Side-chain changes in a minibinder against an AraC effector-binding domain

The target was an AraC effector-binding domain-containing protein from Jeotgalibaca, or possibly one domain of it: MMGRISNWQLIKRETQPSLTVRSTVLLKDLQNEMDEARNKVFAYLKLIDEYPAGAFYAVYYSFSKKEVDLEAGFPVYRKMDGEEEIQPAEKSAGLFLSCYHQGPYRKIPSVYKEMDQWLEEHSFETSGISEENYLNENVDENFFLTQILIPVQEKNKDVKV

The starting design was an 87-residue minibinder: RFKLVDFALRYVEENDGEDSEEGWILLRLFFIATFRFKYNPDPDDEDVEEVKEIFEELKEYLKEYAPDYEDIDEEEVLDELFDLLSN

Here is the predicted structure of the unmutated complex.
Amino acid sequence: MMGRISNWQLIKRETQPSLTVRSTVLLKDLQNEMDEARNKVFAYLKLIDEYPAGAFYAVYYSFSKKEVDLEAGFPVYRKMDGEEEIQPAEKSAGLFLSCYHQGPYRKIPSVYKEMDQWLEEHSFETSGISEENYLNENVDENFFLTQILIPVQEKNKDVKV
Amino acid sequence: RFKLVDFALRYVEENDGEDSEEGWILLRLFFIATFRFKYNPDPDDEDVEEVKEIFEELKEYLKEYAPDYEDIDEEEVLDELFDLLSN
């Protein structure tokens, strides 16, 4: 089965500390930057005798002047200082629209098209800051598992005077 | 609906060539940027410019690499963009 393999989920989560590399790169350099970030952060954790608290992840912030502003790294079990380009960060608390995707990364944009339909139907707001968790590696691309999340909020919630 | 976006999805999902990474990254970023505009309570001029910029990059990508792009009606493409920015 390829494409979205799960129902839509609304997930409420707490803040999770992380170590990441934040960078602005050209489209053609994006995969290399992500690979380098993965290797650097993992090697740093190994150097300080720590394990990742979860999967490698990226957050896509914006696109401007042909460059992508992204953050990539690993969640950790406690706040850490990092070193050089590896900086303390966090996976934000909040409410998220989430699903799971199986298959090649080139098929992921269809999930975002489905998200557009979901947001329209359910009247939710979002800042449009996407998070992707790359749940496995070293497998055939047809078996890549990716969790995709966007932060969401109901439009008419919290009307209090 | 976006006819250009639907065309892009069809091409990008089947393209595993050397240019494929640029295509599916652009398309993903296009959707993300439209979310900031369509579903954010306080969109600003930078959000609008981001959508326009990614749309132009996606169009240029398809024009260069997708064999059927010349069948796209440019007037429809402009109408799609205008409709998006009017929501």

The site had nonpolar patches around target F63 and around target P109, Y112, M115 and L119, with charged residues such as K113, D116 and E132 among them. Binder helix 2 lay across this surface, while helix 1 met the target helix bearing R106 and K113, and helix 3 met target S62 to K66. All structures and outcomes described here were computed predictions, and none was measured. Each variant was made from, and compared with, the best design so far, called the baseline.

The first variant carried E53M in binder helix 3. The glutamate had rested against target F63 and S64 and hydrogen-bonded to the backbone of K65 and K66. Predicted affinity was far lower than that of the baseline. The variant could not be placed reliably on the target, so its contacts were unknown. Methionine cannot replace a carboxylate as a partner for backbone amides, and the change probably released a hold on this target loop.

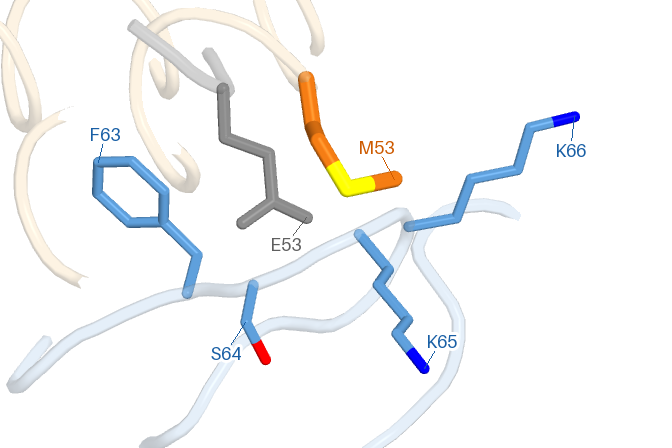
E53M beside target F63, S64, K65 and K66, with the old side chain in gray, the new one in orange and target residues in blue. Throughout, dashed lines are the polar contacts of just the one model drawn; the discussion ignores those that don't recur across predictions.

The next variant combined E13S, E22D and L27F. In helix 1, E13 had touched target K107 and made hydrogen bonds to S110 and, through the backbone, R106. In helix 2, E22 had grazed target L27, and the binder's own L27 had lain against target P109. Carrying these changes, the binder was predicted to interact far more weakly than the baseline. No dependable binding geometry emerged. Serine may have been too short to reach target S110, or phenylalanine too bulky beside P109.

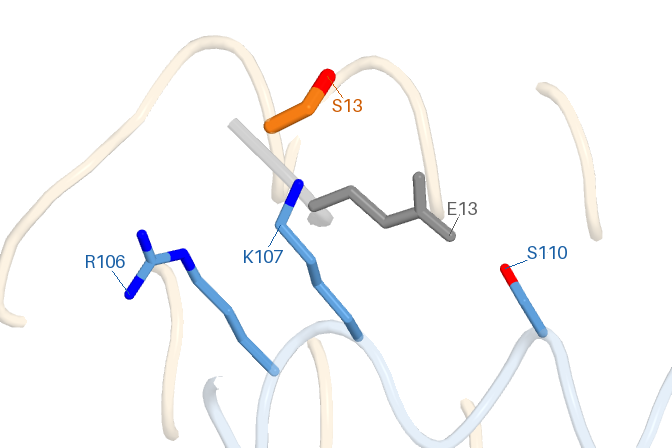
E13S, overlaid on the baseline pose, with target R106, K107 and S110.

E13Q was then joined with L26M and E57K. Binder E13 had engaged target R106, K107 and S110, L26 in helix 2 had touched target L27, and E57 in helix 3 had met target F63 and formed a salt bridge with K66. With these changes, computed binding came out far weaker than for the baseline. The binder's position was uncertain. A lysine facing target K66 could have turned attraction into repulsion, although the other changes may have contributed.

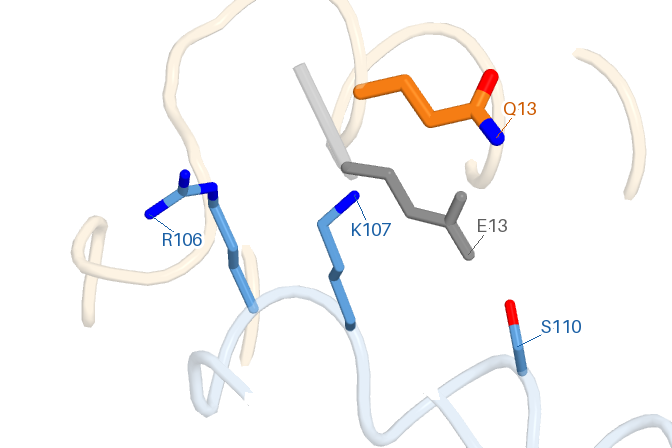
E13Q, overlaid on the baseline pose, near target R106, K107 and S110.

Another variant carried L27F, F31V and E50P. In helix 2, binder L27 had contacted target P109, and F31 had contacted target Y112 and K113. In helix 3, E50 had lain against target S62 and F63, hydrogen-bonding to the latter's backbone. The prediction was for a much worse binder, with no well-defined complex. Proline removes the carboxylate and can distort a helix, and valine covers less surface than phenylalanine, so several explanations were plausible.

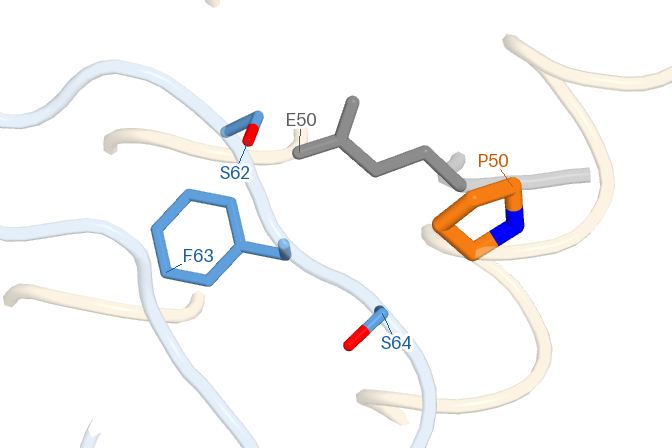
E50P beside target S62, F63 and S64.

L29K changed a helix 2 leucine that had nestled against target F63 and V68. Its computed effect on binding was strongly unfavorable. The lysine's contacts could not be established, but burying a charge against nonpolar side chains is costly, which suggested that this position needed a hydrophobic residue.

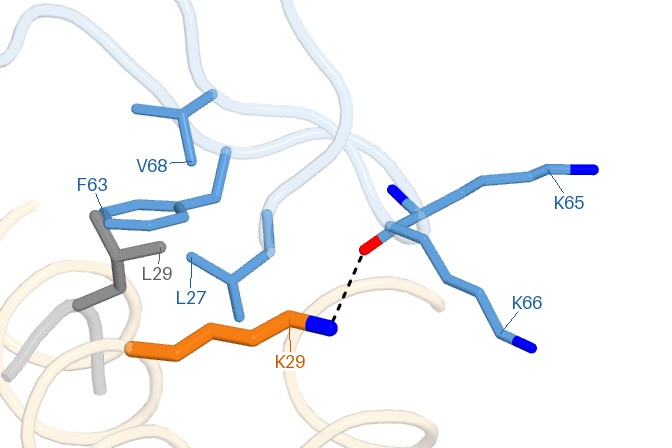
L29K among target L27, F63, K65, K66 and V68.

K38A, farther along helix 2, replaced a lysine that had formed a salt bridge with target D116. The variant was predicted to be sharply affinity-lowering, and it had no trustworthy placement. Alanine offers neither charge nor reach, so the loss of ion pairing was the likely cause. The starting design remained the baseline.

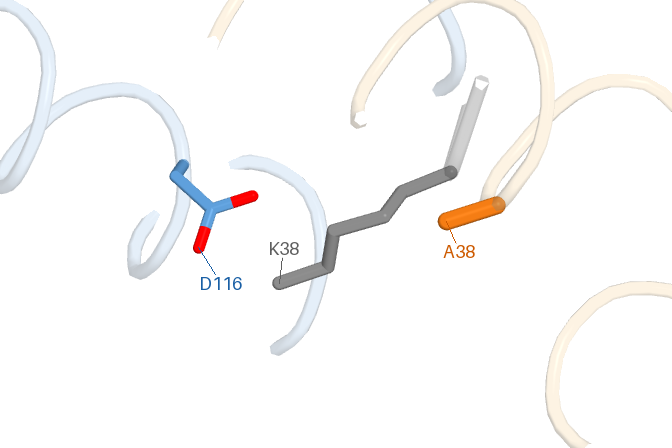
K38A opposite target D116.

R28K altered the middle of helix 2, where arginine had pressed against target Y60, Y112 and E132, with a hydrogen bond to Y60 and a salt bridge to E132. Predicted affinity was higher than that of the baseline. Lysine kept both polar interactions and still lay against the tyrosines. Elsewhere, binder L9, L26 and L29 gained contacts with target S110, F63 and Y60, respectively, while binder E13 lost its hydrogen bond to target S110. A slimmer cation may have satisfied target E132 while letting neighboring residues settle closer. R28K was carried forward in the new baseline.

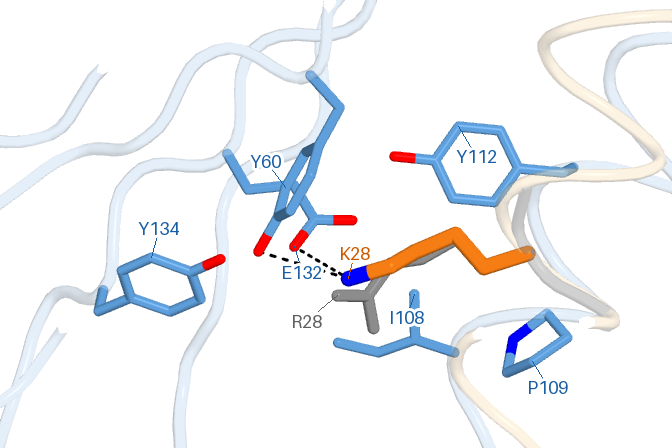
R28K with target Y60, Y112, E132 and their neighbors.

On this background, E22A, P41L and E53R were made together. Binder E22 had only brushed target L27, P41 in the loop after helix 2 had touched target E125, and E53 had held target F63 to K66. Carrying these changes, the binder formed a far weaker modelled interaction than the baseline. Its orientation was unresolved. Arginine, like methionine, would be a poor partner for the target's backbone amides, though replacing the proline might also have loosened the binder's loop.

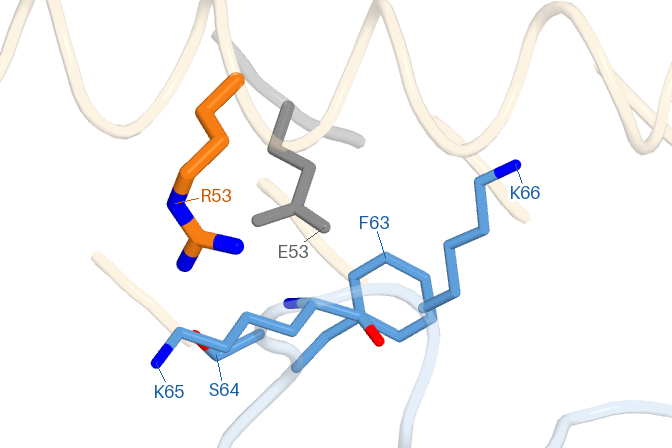
E53R, overlaid on the baseline pose, with target F63, S64, K65 and K66.

The following variant combined F31I, K38V and E50K. Binder F31 had leaned on target Y112 and K113, K38 had paired with target D116, and E50 had bonded to the backbone of target F63. With these changes, predicted binding came out far weaker than for the baseline, and no contacts could be assigned with confidence. Losing the charge at position 38 might have sufficed, given K38A, but the changes were not separated.

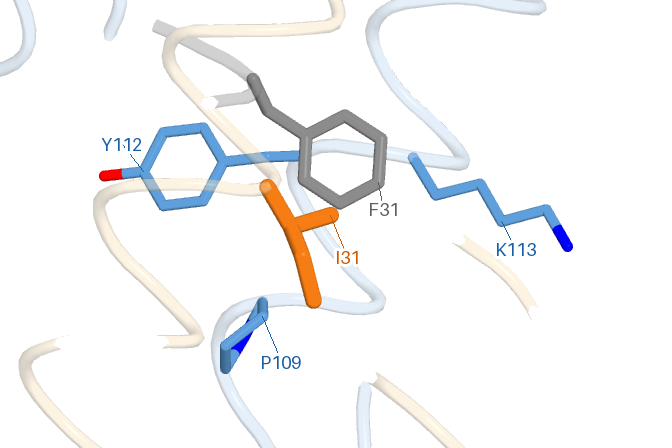
F31I, overlaid on the baseline pose, near target P109, Y112 and K113.

E21M, E22I and Y39F all fell in helix 2. Binder E21 had touched target Q31, and E22 had skimmed target L27. Y39 had fitted against target D116, L119, E120 and E125, hydrogen-bonding to the side chain and backbone of D116 and, backbone to backbone, to T126. This was expected to be a much worse binder, and its placement was unreliable. Phenylalanine keeps the ring but lacks the hydroxyl that could bond to target D116. That loss, or the new hydrophobic residues at the helix's other end, may have been responsible.

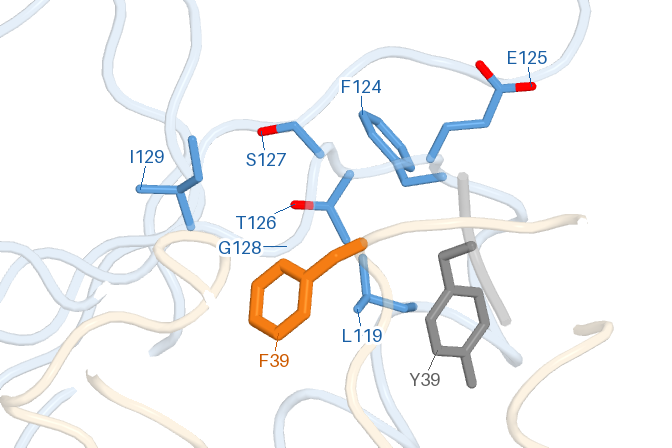
Y39F, overlaid on the baseline pose, with target L119 and F124 to I129.

E21K, K28E and E57R each reversed a charge. Binder E21 had contacted target Q31, K28 had engaged target Y60, Y112 and E132, and E57 had lain against target F63 and K66. The set was evaluated for its effect on binding, and the prediction was strongly unfavorable. No clear bound arrangement was found. Repulsion was a reasonable inference, since glutamate would now face target E132 and arginine would face target K66.

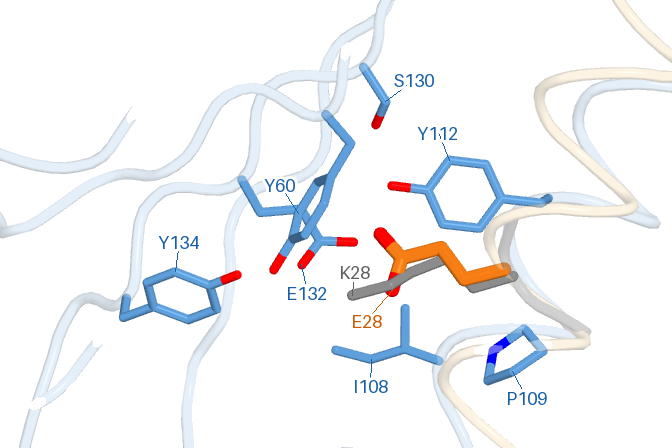
K28E, overlaid on the baseline pose, with target Y60, Y112, E132 and nearby residues.

D6E and E13D in helix 1 were next combined with Y39K. Binder D6 had formed a salt bridge with target K113, E13 had met target R106 and K107, and Y39 had bonded to target D116 and T126. The variant was computed to be markedly affinity-lowering, and it yielded no credible complex. The helix 1 changes preserved charge but altered reach, while lysine removed both the ring and the hydroxyl at position 39. Any of these could have mattered.

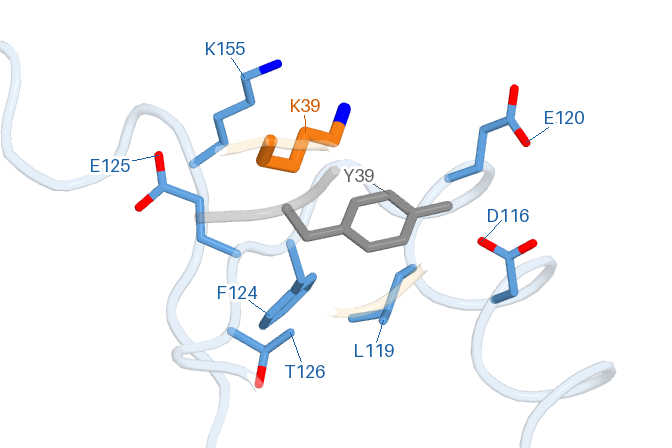
Y39K, overlaid on the baseline pose, with target residues including D116, L119, E120 and T126.

I32A was tested with P41Q and E53R. In helix 2, I32 had sat against target Y112 and S130, while binder P41 had touched target E125 and E53 had bonded to the backbone of target K65 and K66. Predicted affinity was far lower than that of the baseline, and the binding mode was uncertain. Alanine may have left a cavity, and the carboxylate at position 53 was again missing.

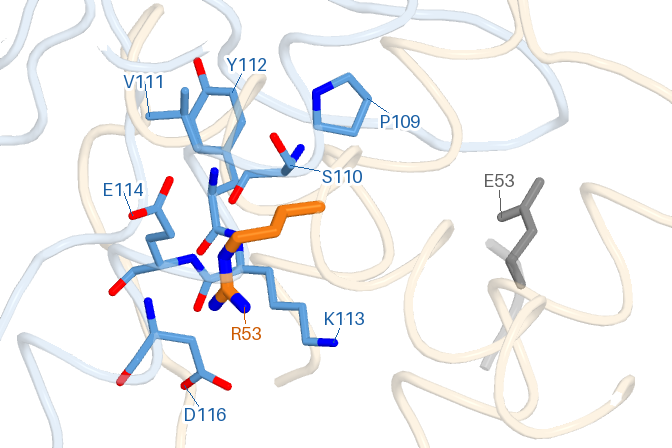
E53R, overlaid on the baseline pose, shown with target P109 to E114 and D116.

F35L changed a helix 2 residue whose ring had contacted target Y112, M115, D116, L119, T126 and I150. Carrying F35L, the binder formed a predicted interaction that roughly matched the baseline. Leucine retained only target Y112, M115 and D116. Binder K28 and F31 gained contact with target P109 as L9 and W24 lost it, binder L26 left target F63, and binder N40 gained a backbone hydrogen bond to target T126. These adjustments may have offset the smaller side chain. The change was not kept.

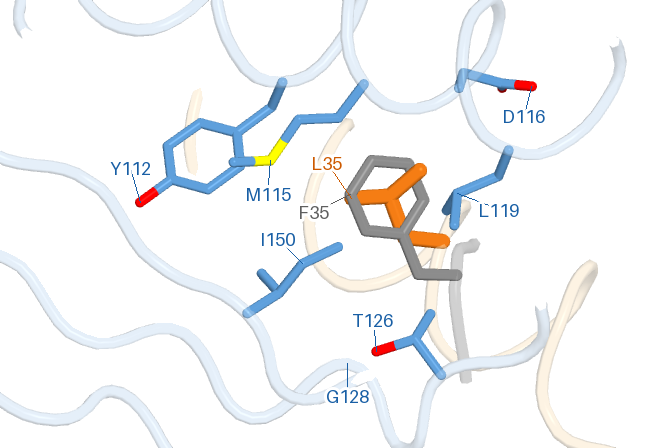
F35L among target Y112, M115, D116, L119, T126, G128 and I150.

Another variant joined D16F, K38F and Y39Q. Binder D16, in the loop after helix 1, had made marginal contact with target R106, while K38 and Y39 had both bonded to target D116. The calculation pointed to a much worse binder, whose position could not be fixed. Removing the salt bridge and the tyrosine together probably weakened this end of helix 2, although an effect of D16F could not be excluded.

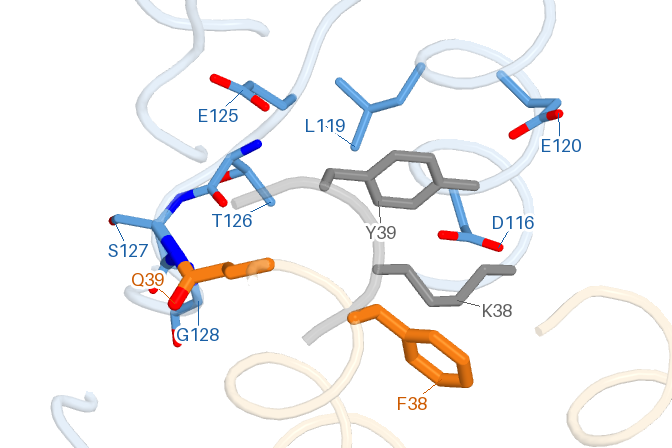
Y39Q and K38F with target D116, L119, E120 and E125 to G128.

W24Y exchanged aromatic residues early in helix 2, where tryptophan had rested on target Y105, R106 and P109. Its computed effect on binding was about neutral. Tyrosine touched the same residues, suggesting that the smaller ring covered this patch adequately. The baseline stayed as it was.

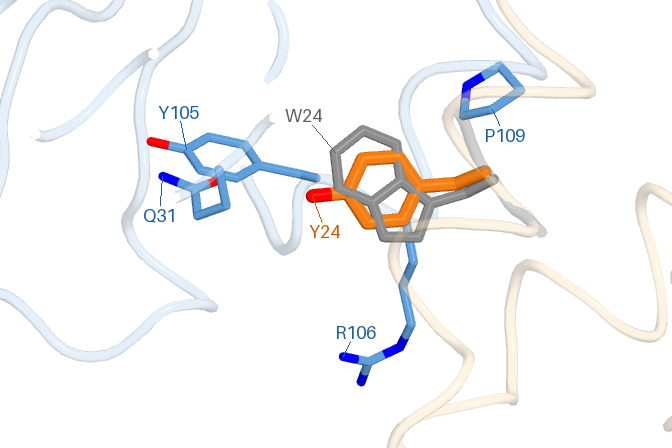
W24Y beside target Q31, Y105, R106 and P109.

W24Y was also combined with L9I and L84Y. Binder W24 had covered target Y105, R106 and P109, L9 in helix 1 had touched target P109, S110 and K113, and L84 in helix 4 had no consistent target contact. The variant was predicted to be affinity-enhancing. Y24 kept the tryptophan's partners, I9 touched only target K113, and Y84 likewise made no lasting contact. Binder V12 now reached target R106, E13 regained its hydrogen bond to target S110, and K38 formed a salt bridge with target E120, while L29 lost target Y60. Since W24Y alone had been neutral, the gain presumably involved L9I, L84Y or the combination, perhaps through a shift in helix packing, but the contacts did not settle the cause. All three changes were kept.

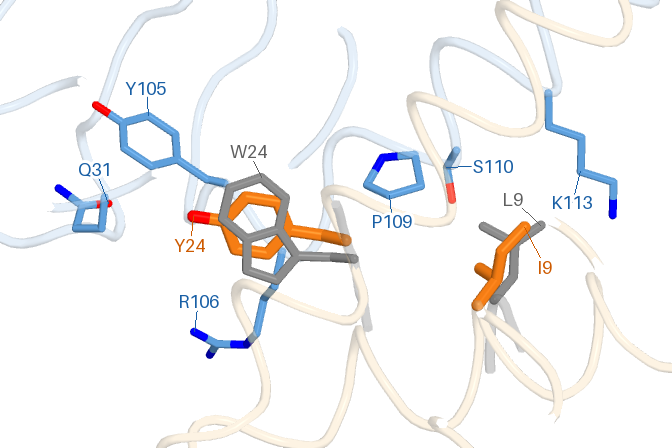
W24Y and L9I with target Q31, Y105, R106, P109, S110 and K113.

The best design overall thus carried L9I, W24Y, R28K and L84Y. Its interface was modelled with confidence, and it was predicted to bind far better than the starting design.

Its sequence was: RFKLVDFAIRYVEENDGEDSEEGYILLKLFFIATFRFKYNPDPDDEDVEEVKEIFEELKEYLKEYAPDYEDIDEEEVLDELFDYLSN

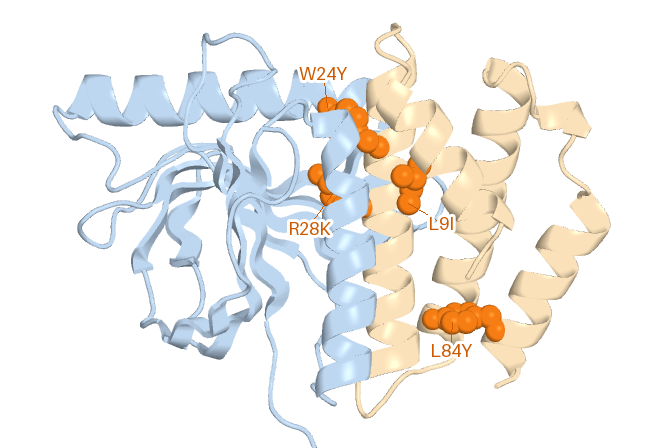
The whole final complex, with the target in pale blue, the binder in pale orange and side chains that differ from the start as orange spheres.

Against this target, the predictions favored an interface carried by binder helix 2, with hydrophobic packing flanked by matched charges. The clearest evidence, from single changes, supported a nonpolar residue at position 29 against target F63 and V68, lysine over arginine at 28 opposite target E132, and a cation at 38 near target D116 and E120. On helix 3, it supported glutamate at 53 for the backbone of target K65 and K66. Binder position 24 accepted tryptophan or tyrosine, and position 35 phenylalanine or leucine.

Combined changes gave less direct support for keeping binder F31, I32 and Y39 and the glutamates at 13, 50 and 57, and for adopting I9 and Y84 together with Y24. The predictions argued against putting a charge on the target F63 patch or removing the partners of the target's acidic residues and loop backbone, and less certainly against facing like charges or placing proline in helix 3. The interface changes they favored adjusted a side chain's shape while preserving its chemistry.